The target is a lipocalin-like domain-containing protein from Verrucomicrobiales.

Target sequence: MKNSSLLSLVLSSMFLLSGTSSRAENLAEILESAGLGTLIGTWVDQDTNGQAISLTYTWRIKDRVLGLSIKAPGDDSEGLIAVDPESGEVMQVSADENGGVGMGQWTEENGVATLILKTVDSDKKEETVKVSHRIENDQLIVGLQNSTTGDAGAITLVRKAE

Starting nanobody, numbered sequentially along the chain: QVQLVETGGGLVQPGGSLRLSCAASGFTGRVLGTGWARQVPGKGLEWVSYIKQSGSTYYQDSVKGRFTISRDNAKSTVYLQMNSLKPEDTAVYYCATLFIDSEDGEIRFSWGQGTQVTVSS

Predicted starting complex, target first:
Amino acid sequence: MKNSSLLSLVLSSMFLLSGTSSRAENLAEILESAGLGTLIGTWVDQDTNGQAISLTYTWRIKDRVLGLSIKAPGDDSEGLIAVDPESGEVMQVSADENGGVGMGQWTEENGVATLILKTVDSDKKEETVKVSHRIENDQLIVGLQNSTTGDAGAITLVRKAE
Amino acid sequence: QVQLVETGGGLVQPGGSLRLSCAASGFTGRVLGTGWARQVPGKGLEWVSYIKQSGSTYYQDSVKGRFTISRDNAKSTVYLQMNSLKPEDTAVYYCATLFIDSEDGEIRFSWGQGTQVTVSS
Repeated sequence: MKNSSLLSLVLSSMFLLSGTSSRAENLAEILESAGLGTLIGTWVDQDTNGQAISLTYTWRIKDRVLGLSIKAPGDDSEGLIAVDPESGEVMQVSADENGGVGMGQWTEENGVATLILKTVDSDKKEETVKVSHRIENDQLIVGLQNSTTGDAGAITLVRKAE
Repeated sequence: QVQLVETGGGLVQPGGSLRLSCAASGFTGRVLGTGWARQVPGKGLEWVSYIKQSGSTYYQDSVKGRFTISRDNAKSTVYLQMNSLKPEDTAVYYCATLFIDSEDGEIRFSWGQGTQVTVSS
């Protein structure tokens, strides 16, 4: 029995077992379960085709680390989304071009994927924002609720046409 | 019904000034911000400047230091003061307001009809 053949079998079994028996769900599986399996790509406001609002979701590390880029002139931001291995919760950290930062977690509210985000701006003003995502008819519906101010609204985004 | 009316466009020589006005009426929801986009001939629409309801402002890099946006809440009017105008500022300027529509909670734009600004050299 050659060492290279047995080692390959052991390594394959170890990776498969480690990946399936001890890990939390990967983020891609969680997105699929939440009805967000087609989230990857660029979503834009229909009126301006993304000049006002453009959201781009990309894998920064396939199936494990999701990047969010928001383009809104004067309010550009970047975020990273991953699963916390201790809690199994989907965590997000974000920062914007104005020096603001946010940290929060994705949960489910009434069957809808919802981010609860605590933000601190450069003047140290704190806000709590809820952000929901639904994909229906190839449209991304983003609900926004600022729990600090009471403002609430929704925007419907379409895939960017190239 | 929401209406935005732009005024103040026209023909001006390079280095001149214009002041655009955008008078708003008929809003039944919460206004999030108002600003100006321009349609440059042969190019797409681009944001020039806007002012959020909070008072925060944005300016495109090419107009910073030359253009100033301001708001008069008593008149429901937003102004764009354009100084040191250049031929590349030639465009149709549209006023736009982003608002939460009180009837369905949808965030929408309302647009004016546009006003022509021509900087002739």

All structures and binding outcomes described here are computed predictions rather than experimental measurements.

The first variant carries Y58L in the binder's CDR2, where Tyr58 rests against target Pro73 and Gly74. Predicted binding is greatly weakened relative to the starting design. The variant has no reliable docked position, so its contacts cannot be read. An aromatic ring offers a broad face to proline and to the exposed backbone of glycine, which branched leucine probably cannot match.

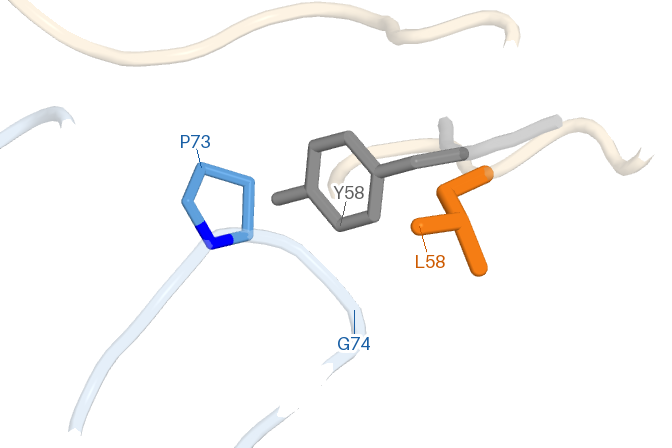
Y58L beside target Pro73 and Gly74, with the old side chain in gray, the new one in orange and target residues in blue. Throughout, dashed lines are the polar contacts of just the one model drawn; the text follows the consensus of the predictions, so the two can differ.

The next variant combines Y50G, G105I and E106W. In CDR2, Tyr50 packs against target Pro73. In CDR3, Gly105 forms a backbone-to-backbone hydrogen bond with target Ala154, while Glu106 hydrogen-bonds to target Thr156, including its backbone. Together, the mutations are predicted to reduce binding. No dependable complex emerges. Losing the ring at 50 or placing bulky residues against the target strand could each be responsible.

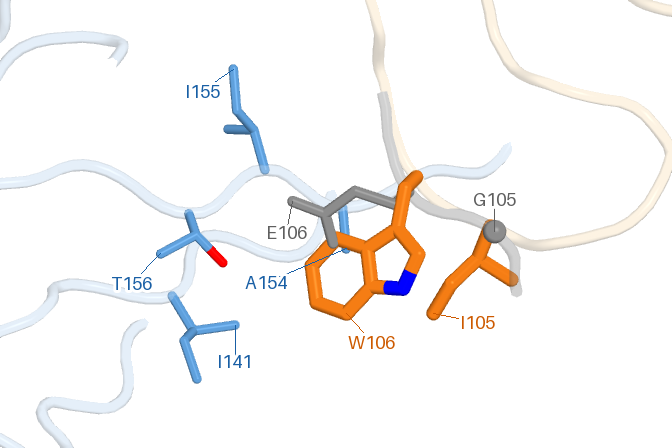
E106W and G105I near target Ile141, Ala154, Ile155 and Thr156.

Y58G, E106I and I107E again alter Tyr58 and Glu106, along with CDR3 Ile107, which packs along target Gly153, Ala154 and Ile155 and pairs its backbone with Ala154. Relative to the starting design, this is a far poorer predicted binder. Its placement is uncertain. It removes an aromatic ring, removes a hydrogen-bonding side chain and puts a charge on a nonpolar surface, all plausible costs that cannot be separated here.

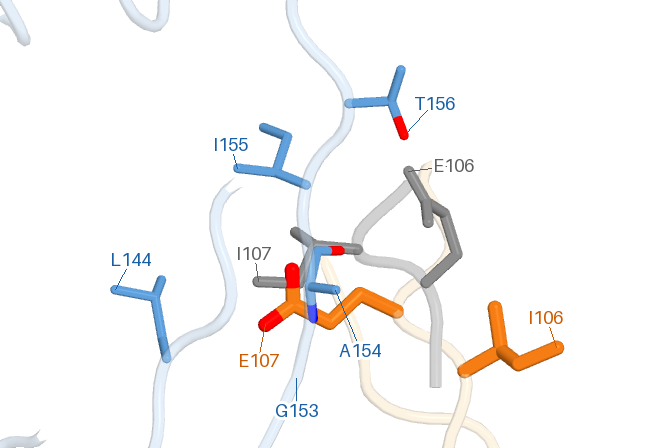
I107E and E106I, overlaid on the earlier design's pose, near target Leu144 and Gly153 through Thr156.

R30K changes a CDR1 arginine that packs against target Asp151 and forms a salt bridge with it. Predicted binding improves, and this variant becomes the best design so far. Lys30 keeps both interactions, and the binder's framework Trp111 gains packing against target Asp47. Lysine preserves the positive charge that complements aspartate, but the contacts do not clearly explain its advantage.

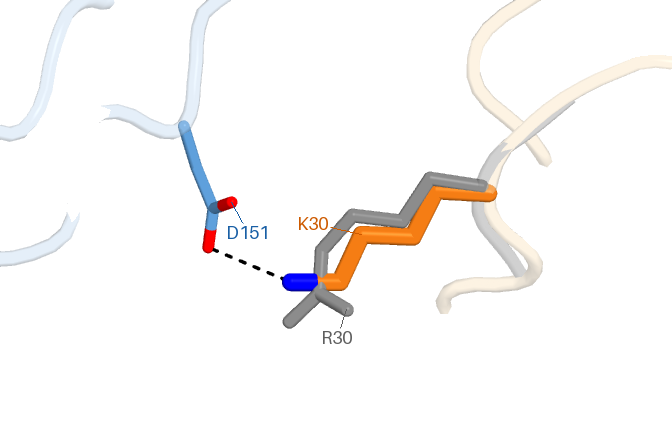
R30K beside target Asp151.

L32Y, Y58W and F99H are then added together. Leu32 in CDR1 and Phe99 in CDR3 have no consistent target contact, while Tyr58 now touches target Pro73. Their combined effect is to boost predicted binding, and all three are carried forward.

Trp58 packs on target Gly74 and hydrogen-bonds to target Glu97, whereas Tyr32 and His99 remain out of steady contact. Elsewhere, binder Leu45 reaches target Gln51, binder Trp47 trades packing on Gln51 for a hydrogen bond to the backbone of target Ala52, and Glu106 adds packing on target Thr156. Binder Phe109 loses its packing on target Asp47, and Trp111 its hydrogen bond to that residue. The larger ring at 58 is an appealing explanation, but the other mutations could contribute by shaping the loops.

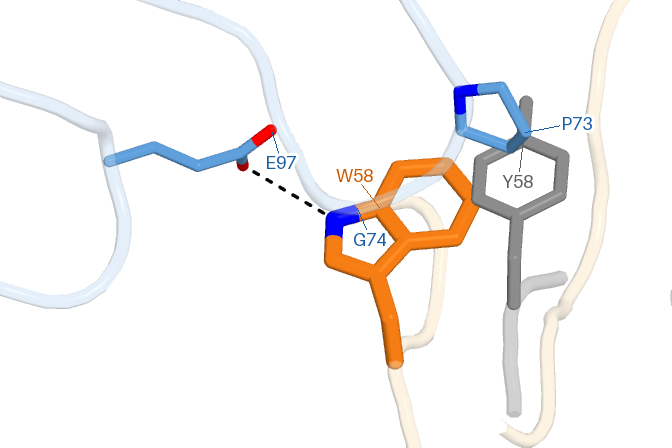
Y58W near target Pro73, Gly74 and Glu97.

Y50F and F109Y remove one ring hydroxyl and add another. Tyr50 contacts target Pro73, and CDR3 Phe109 sits against target Ala52, Ile53 and Pro73. Compared with the best design so far, the pair gives a poorer predicted binder. Phe50 keeps its contact, but Tyr109 retains only Ala52. Binder Trp47 loses its hydrogen bond to target Ala52, although Trp58 gains packing on target Pro73. The added hydroxyl may suit this nonpolar patch poorly.

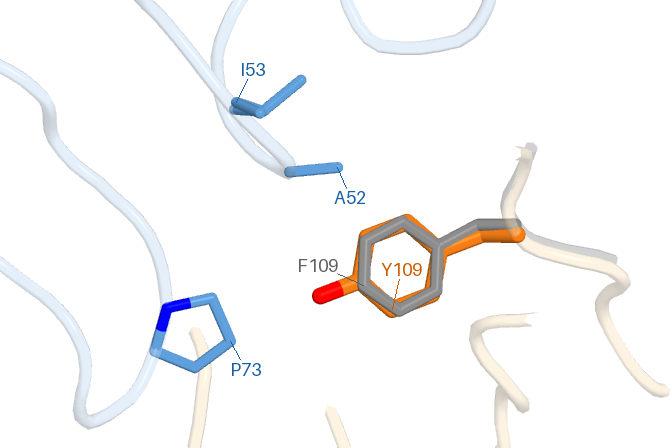
F109Y near target Ala52, Ile53 and Pro73.

E106F, I107V and F109I all fall in CDR3. Glu106 packs on target Ile155 and Thr156 and hydrogen-bonds to the latter, Ile107 lies along the same strand, and Phe109 covers the nonpolar patch. Predicted binding is much weaker than for the best design so far.

Phe106 packs on target Ala154 and Ile155 but makes no hydrogen bond to Thr156. Val107 keeps the backbone pairing yet packs only on target Ile155, and Ile109 leaves the patch for target Asp47. Framework contacts also shift. Hydrophobicity alone is apparently insufficient, since shape and polar partners matter too.

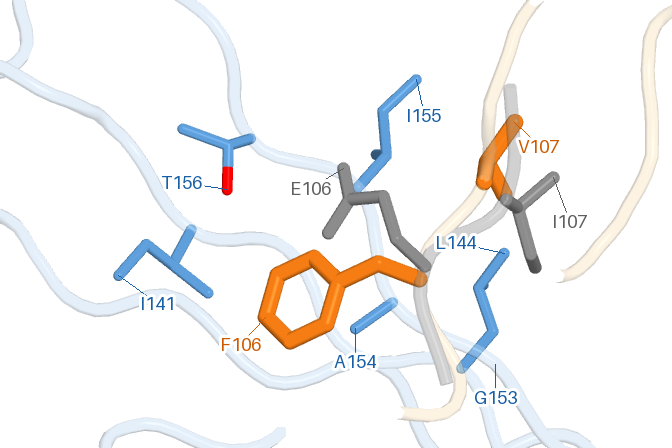
E106F and I107V near target Ile141, Leu144 and Gly153 through Thr156.

T57I replaces a CDR2 threonine with no lasting target contact. The mutation leaves predicted binding essentially as it was and is not kept. Ile57 makes no steady contact either, so its extra hydrophobic surface presumably has nothing to bury against.

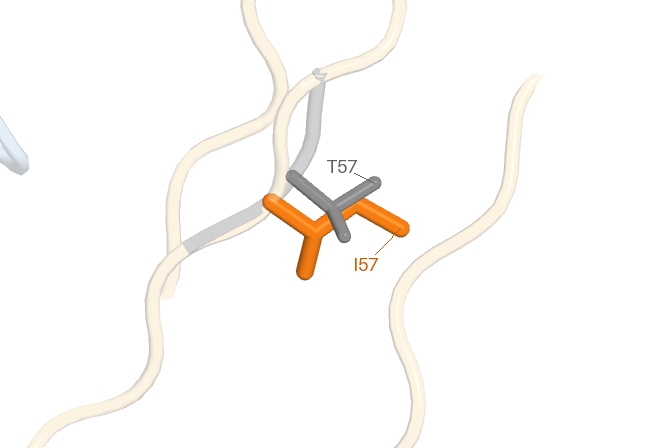
T57I, with no target residue close enough to be drawn.

E106S and I107Y shorten the glutamate that bonds to target Thr156 and enlarge the isoleucine lying on target Gly153 through Ile155. The result is a far poorer predicted binder than the best design so far. Ser106 only grazes target Ala154. Tyr107 keeps the old contacts and extends to target Ala152, but binder Phe109 loses target Pro73, and Trp47 loses its bond to target Ala52. Serine is probably too short to reach Thr156, and tyrosine may displace neighboring parts of the interface.

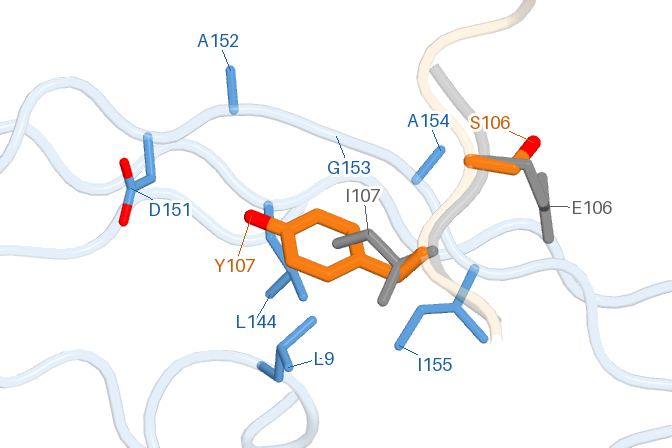
I107Y and E106S near target Leu9, Leu144 and Asp151 through Ile155.

The next pair is I100L and E106Q. CDR3 Ile100 only brushes target Ala152 and Gly153, while Glu106 has the packing and hydrogen bonds around target Thr156 described above. Predicted binding improves, and both mutations join the best design so far.

Leu100 remains a marginal contact. Gln106 preserves the hydrogen bonding to target Thr156 and shifts its packing to target Ala154, where Ile107 gives up its own packing. Glutamine has the reach of glutamate without the charge, which may ease burial against an acidic target, although neither mutation is tested alone.

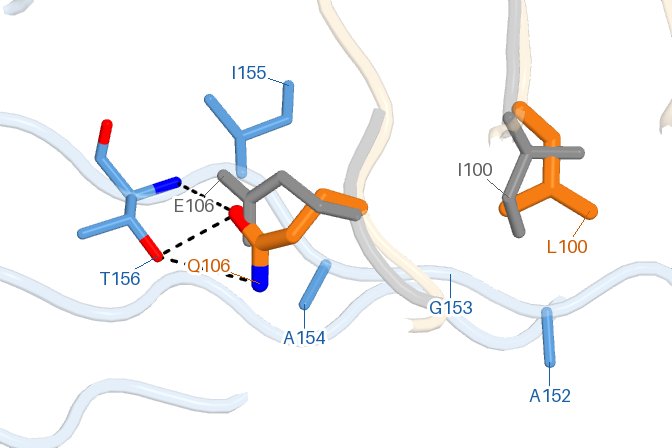
E106Q and I100L near target Ala152 through Thr156.

Y50F is now tested by itself, removing the hydroxyl from the ring that touches target Pro73. It leaves predicted binding about the same and is not adopted. Phe50 keeps the contact, suggesting that the ring does the work. This also points to F109Y as the likelier cause of the earlier pair's decline, though the background design differs slightly.

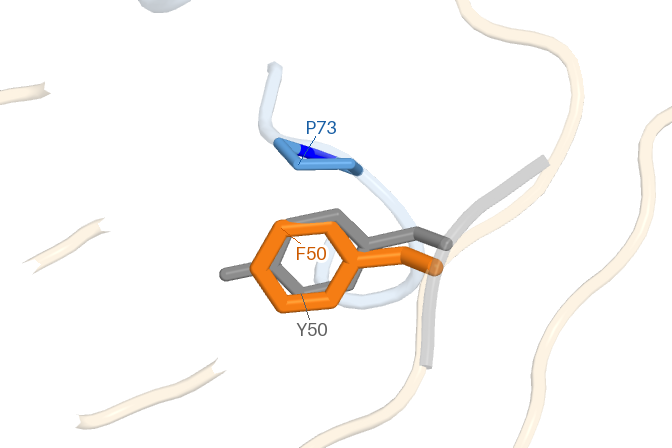
Y50F beside target Pro73.

G105A adds a methyl group to the CDR3 residue whose backbone bonds to target Ala154. The variant is predicted to be an equivalent binder, and Gly105 stays. Ala105 retains the hydrogen bond, as is reasonable for an interaction that uses only main-chain atoms.

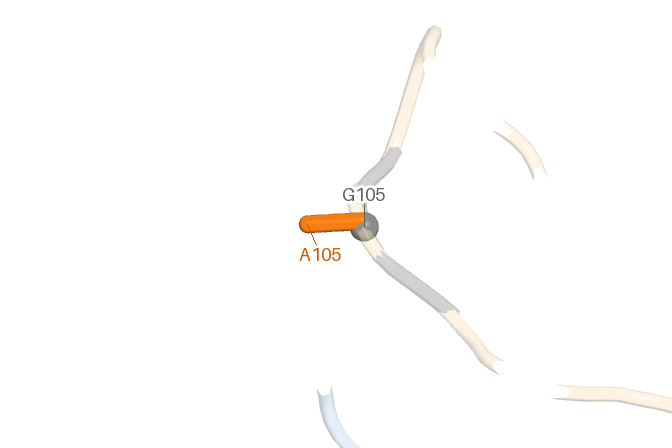
G105A, shown without target residues because none is close enough to be drawn.

Y50L, G105N and I107N alter the ring on target Pro73 and both residues paired with target Ala154, including the isoleucine that packs on Gly153 and Ile155. Predicted binding is greatly weakened relative to the best design so far.

Both asparagines maintain the backbone pairing, but Asn107 loses the packing and Leu50 scarcely reaches target Pro73. Among other shifts, Gln106 loses its bond to the backbone of target Thr156, and Phe109 loses target Ile53. Backbone pairing seems to need the support of well-fitted nonpolar side chains.

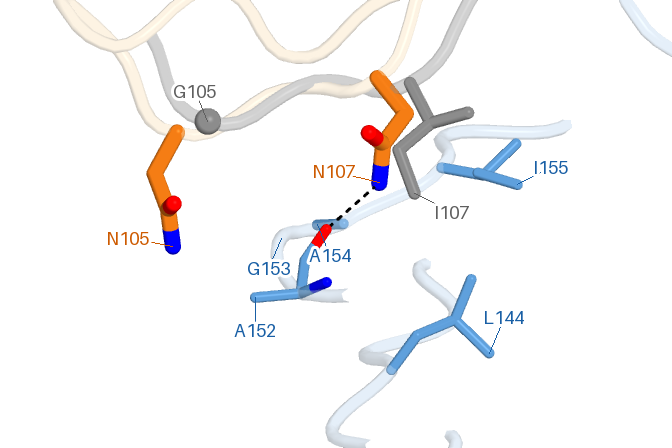
I107N and G105N near target Leu144 and Ala152 through Ile155.

I107D and F109L replace the isoleucine on the target strand and the phenylalanine on target Ala52, Ile53 and Pro73. Their effect is to reduce predicted binding sharply. The variant cannot be placed with confidence. Burying aspartate against nonpolar residues is likely costly, and leucine may not span the patch that phenylalanine covers.

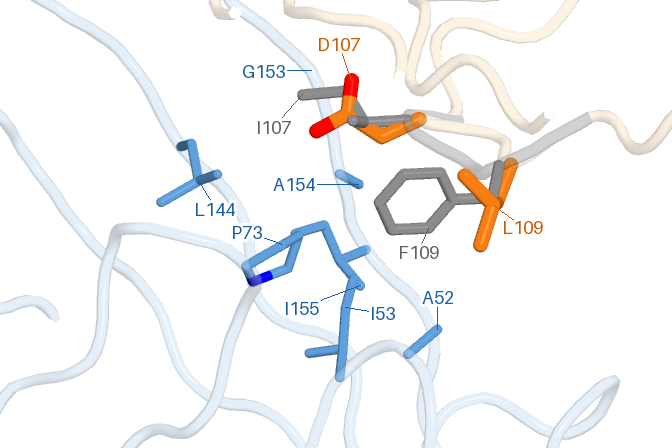
F109L and I107D, superimposed on the earlier design's pose, near target Ala52, Ile53, Pro73, Leu144 and Gly153 through Ile155.

W58D replaces the tryptophan that now simply packs on target Gly74. Relative to the best design so far, it gives a poorer predicted binder. Asp58 still touches Gly74 and adds a hydrogen bond to its backbone, but brings a negative charge close to target Glu97. Repulsion and the lost ring probably outweigh the new bond.

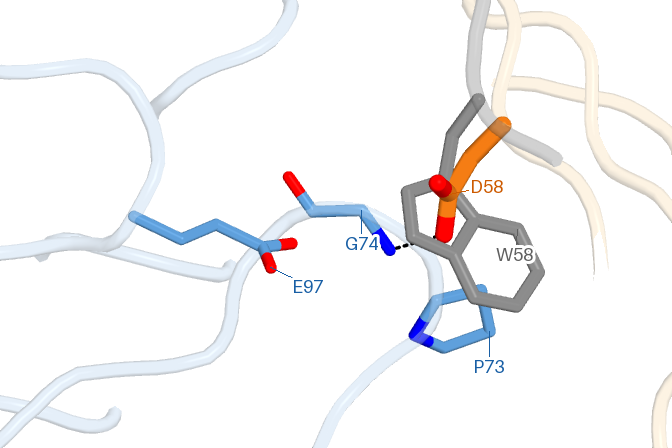
W58D near target Pro73, Gly74 and Glu97.

K52T changes the CDR2 lysine that forms a salt bridge with target Asp75. Predicted binding is weakened. Thr52, short and uncharged, makes no consistent target contact, so the lost salt bridge is the likely cause.

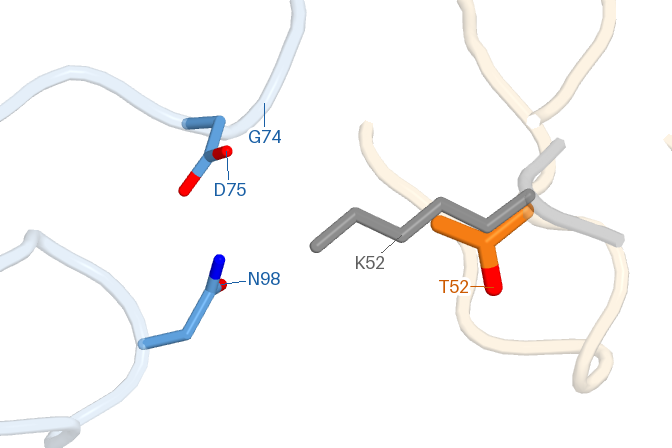
K52T near target Gly74, Asp75 and Asn98.

L100S and F109V shrink the leucine at the edge of target Ala152 and Gly153 and the phenylalanine on the nonpolar patch. Together they cut predicted binding substantially. No reliable binding arrangement is found. Valine probably leaves the patch underfilled, while serine might remove support from the CDR3 loop.

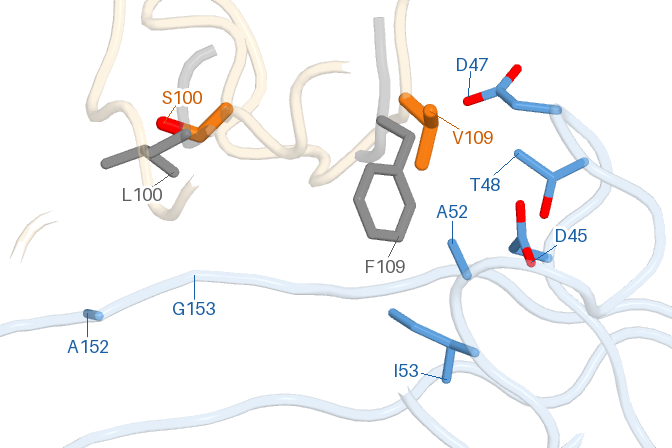
F109V and L100S near target Asp45, Asp47, Thr48, Ala52, Ile53, Ala152 and Gly153.

The best design overall carries R30K, L32Y, Y58W, F99H, I100L and E106Q. It is predicted to bind far better than the starting nanobody, with a confidently modelled interface.

Final sequence: QVQLVETGGGLVQPGGSLRLSCAASGFTGKVYGTGWARQVPGKGLEWVSYIKQSGSTWYQDSVKGRFTISRDNAKSTVYLQMNSLKPEDTAVYYCATLHLDSEDGQIRFSWGQGTQVTVSS

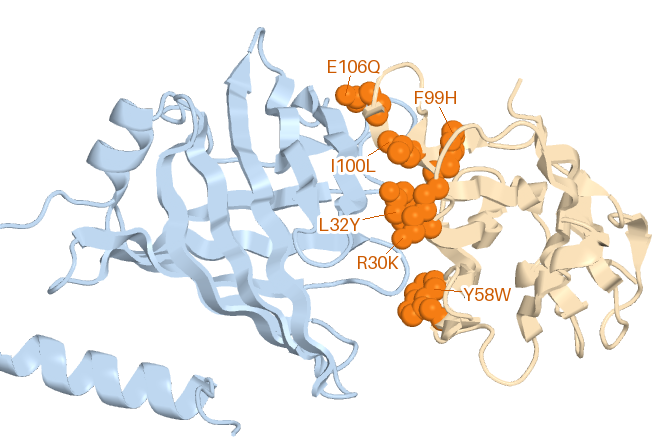
The final complex, with the target in pale blue, the binder in pale orange and side chains that differ from the start as orange spheres.

The predictions favor a binder whose CDR3 pairs with the target strand at Ala154 through the backbones of positions 105 and 107. Glycine or alanine serves at 105. Position 106 appears to want a long polar side chain, such as glutamine, that reaches target Thr156, and 107 suits isoleucine against target Gly153 and Ile155.

Around the target loops, the favored residues are phenylalanine at 109 on Ala52, Ile53 and Pro73, tyrosine or phenylalanine at 50 on Pro73, and a large aromatic, tryptophan in the best design, at 58 on Gly74. Lysines at binder positions 30 and 52 complement target Asp151 and Asp75. Framework Leu45, Trp47 and Trp111 complete the modelled interface around target Thr48, Gln51 and Ala52, though they are never varied.

Single mutations argue against leucine or aspartate at 58 and against losing the long, positive side chain at 52. Combined mutations argue, less directly, against polar or charged residues at 107, short or hydrophobic residues at 106, giving up the ring at 50, and shrinking or hydroxylating Phe109.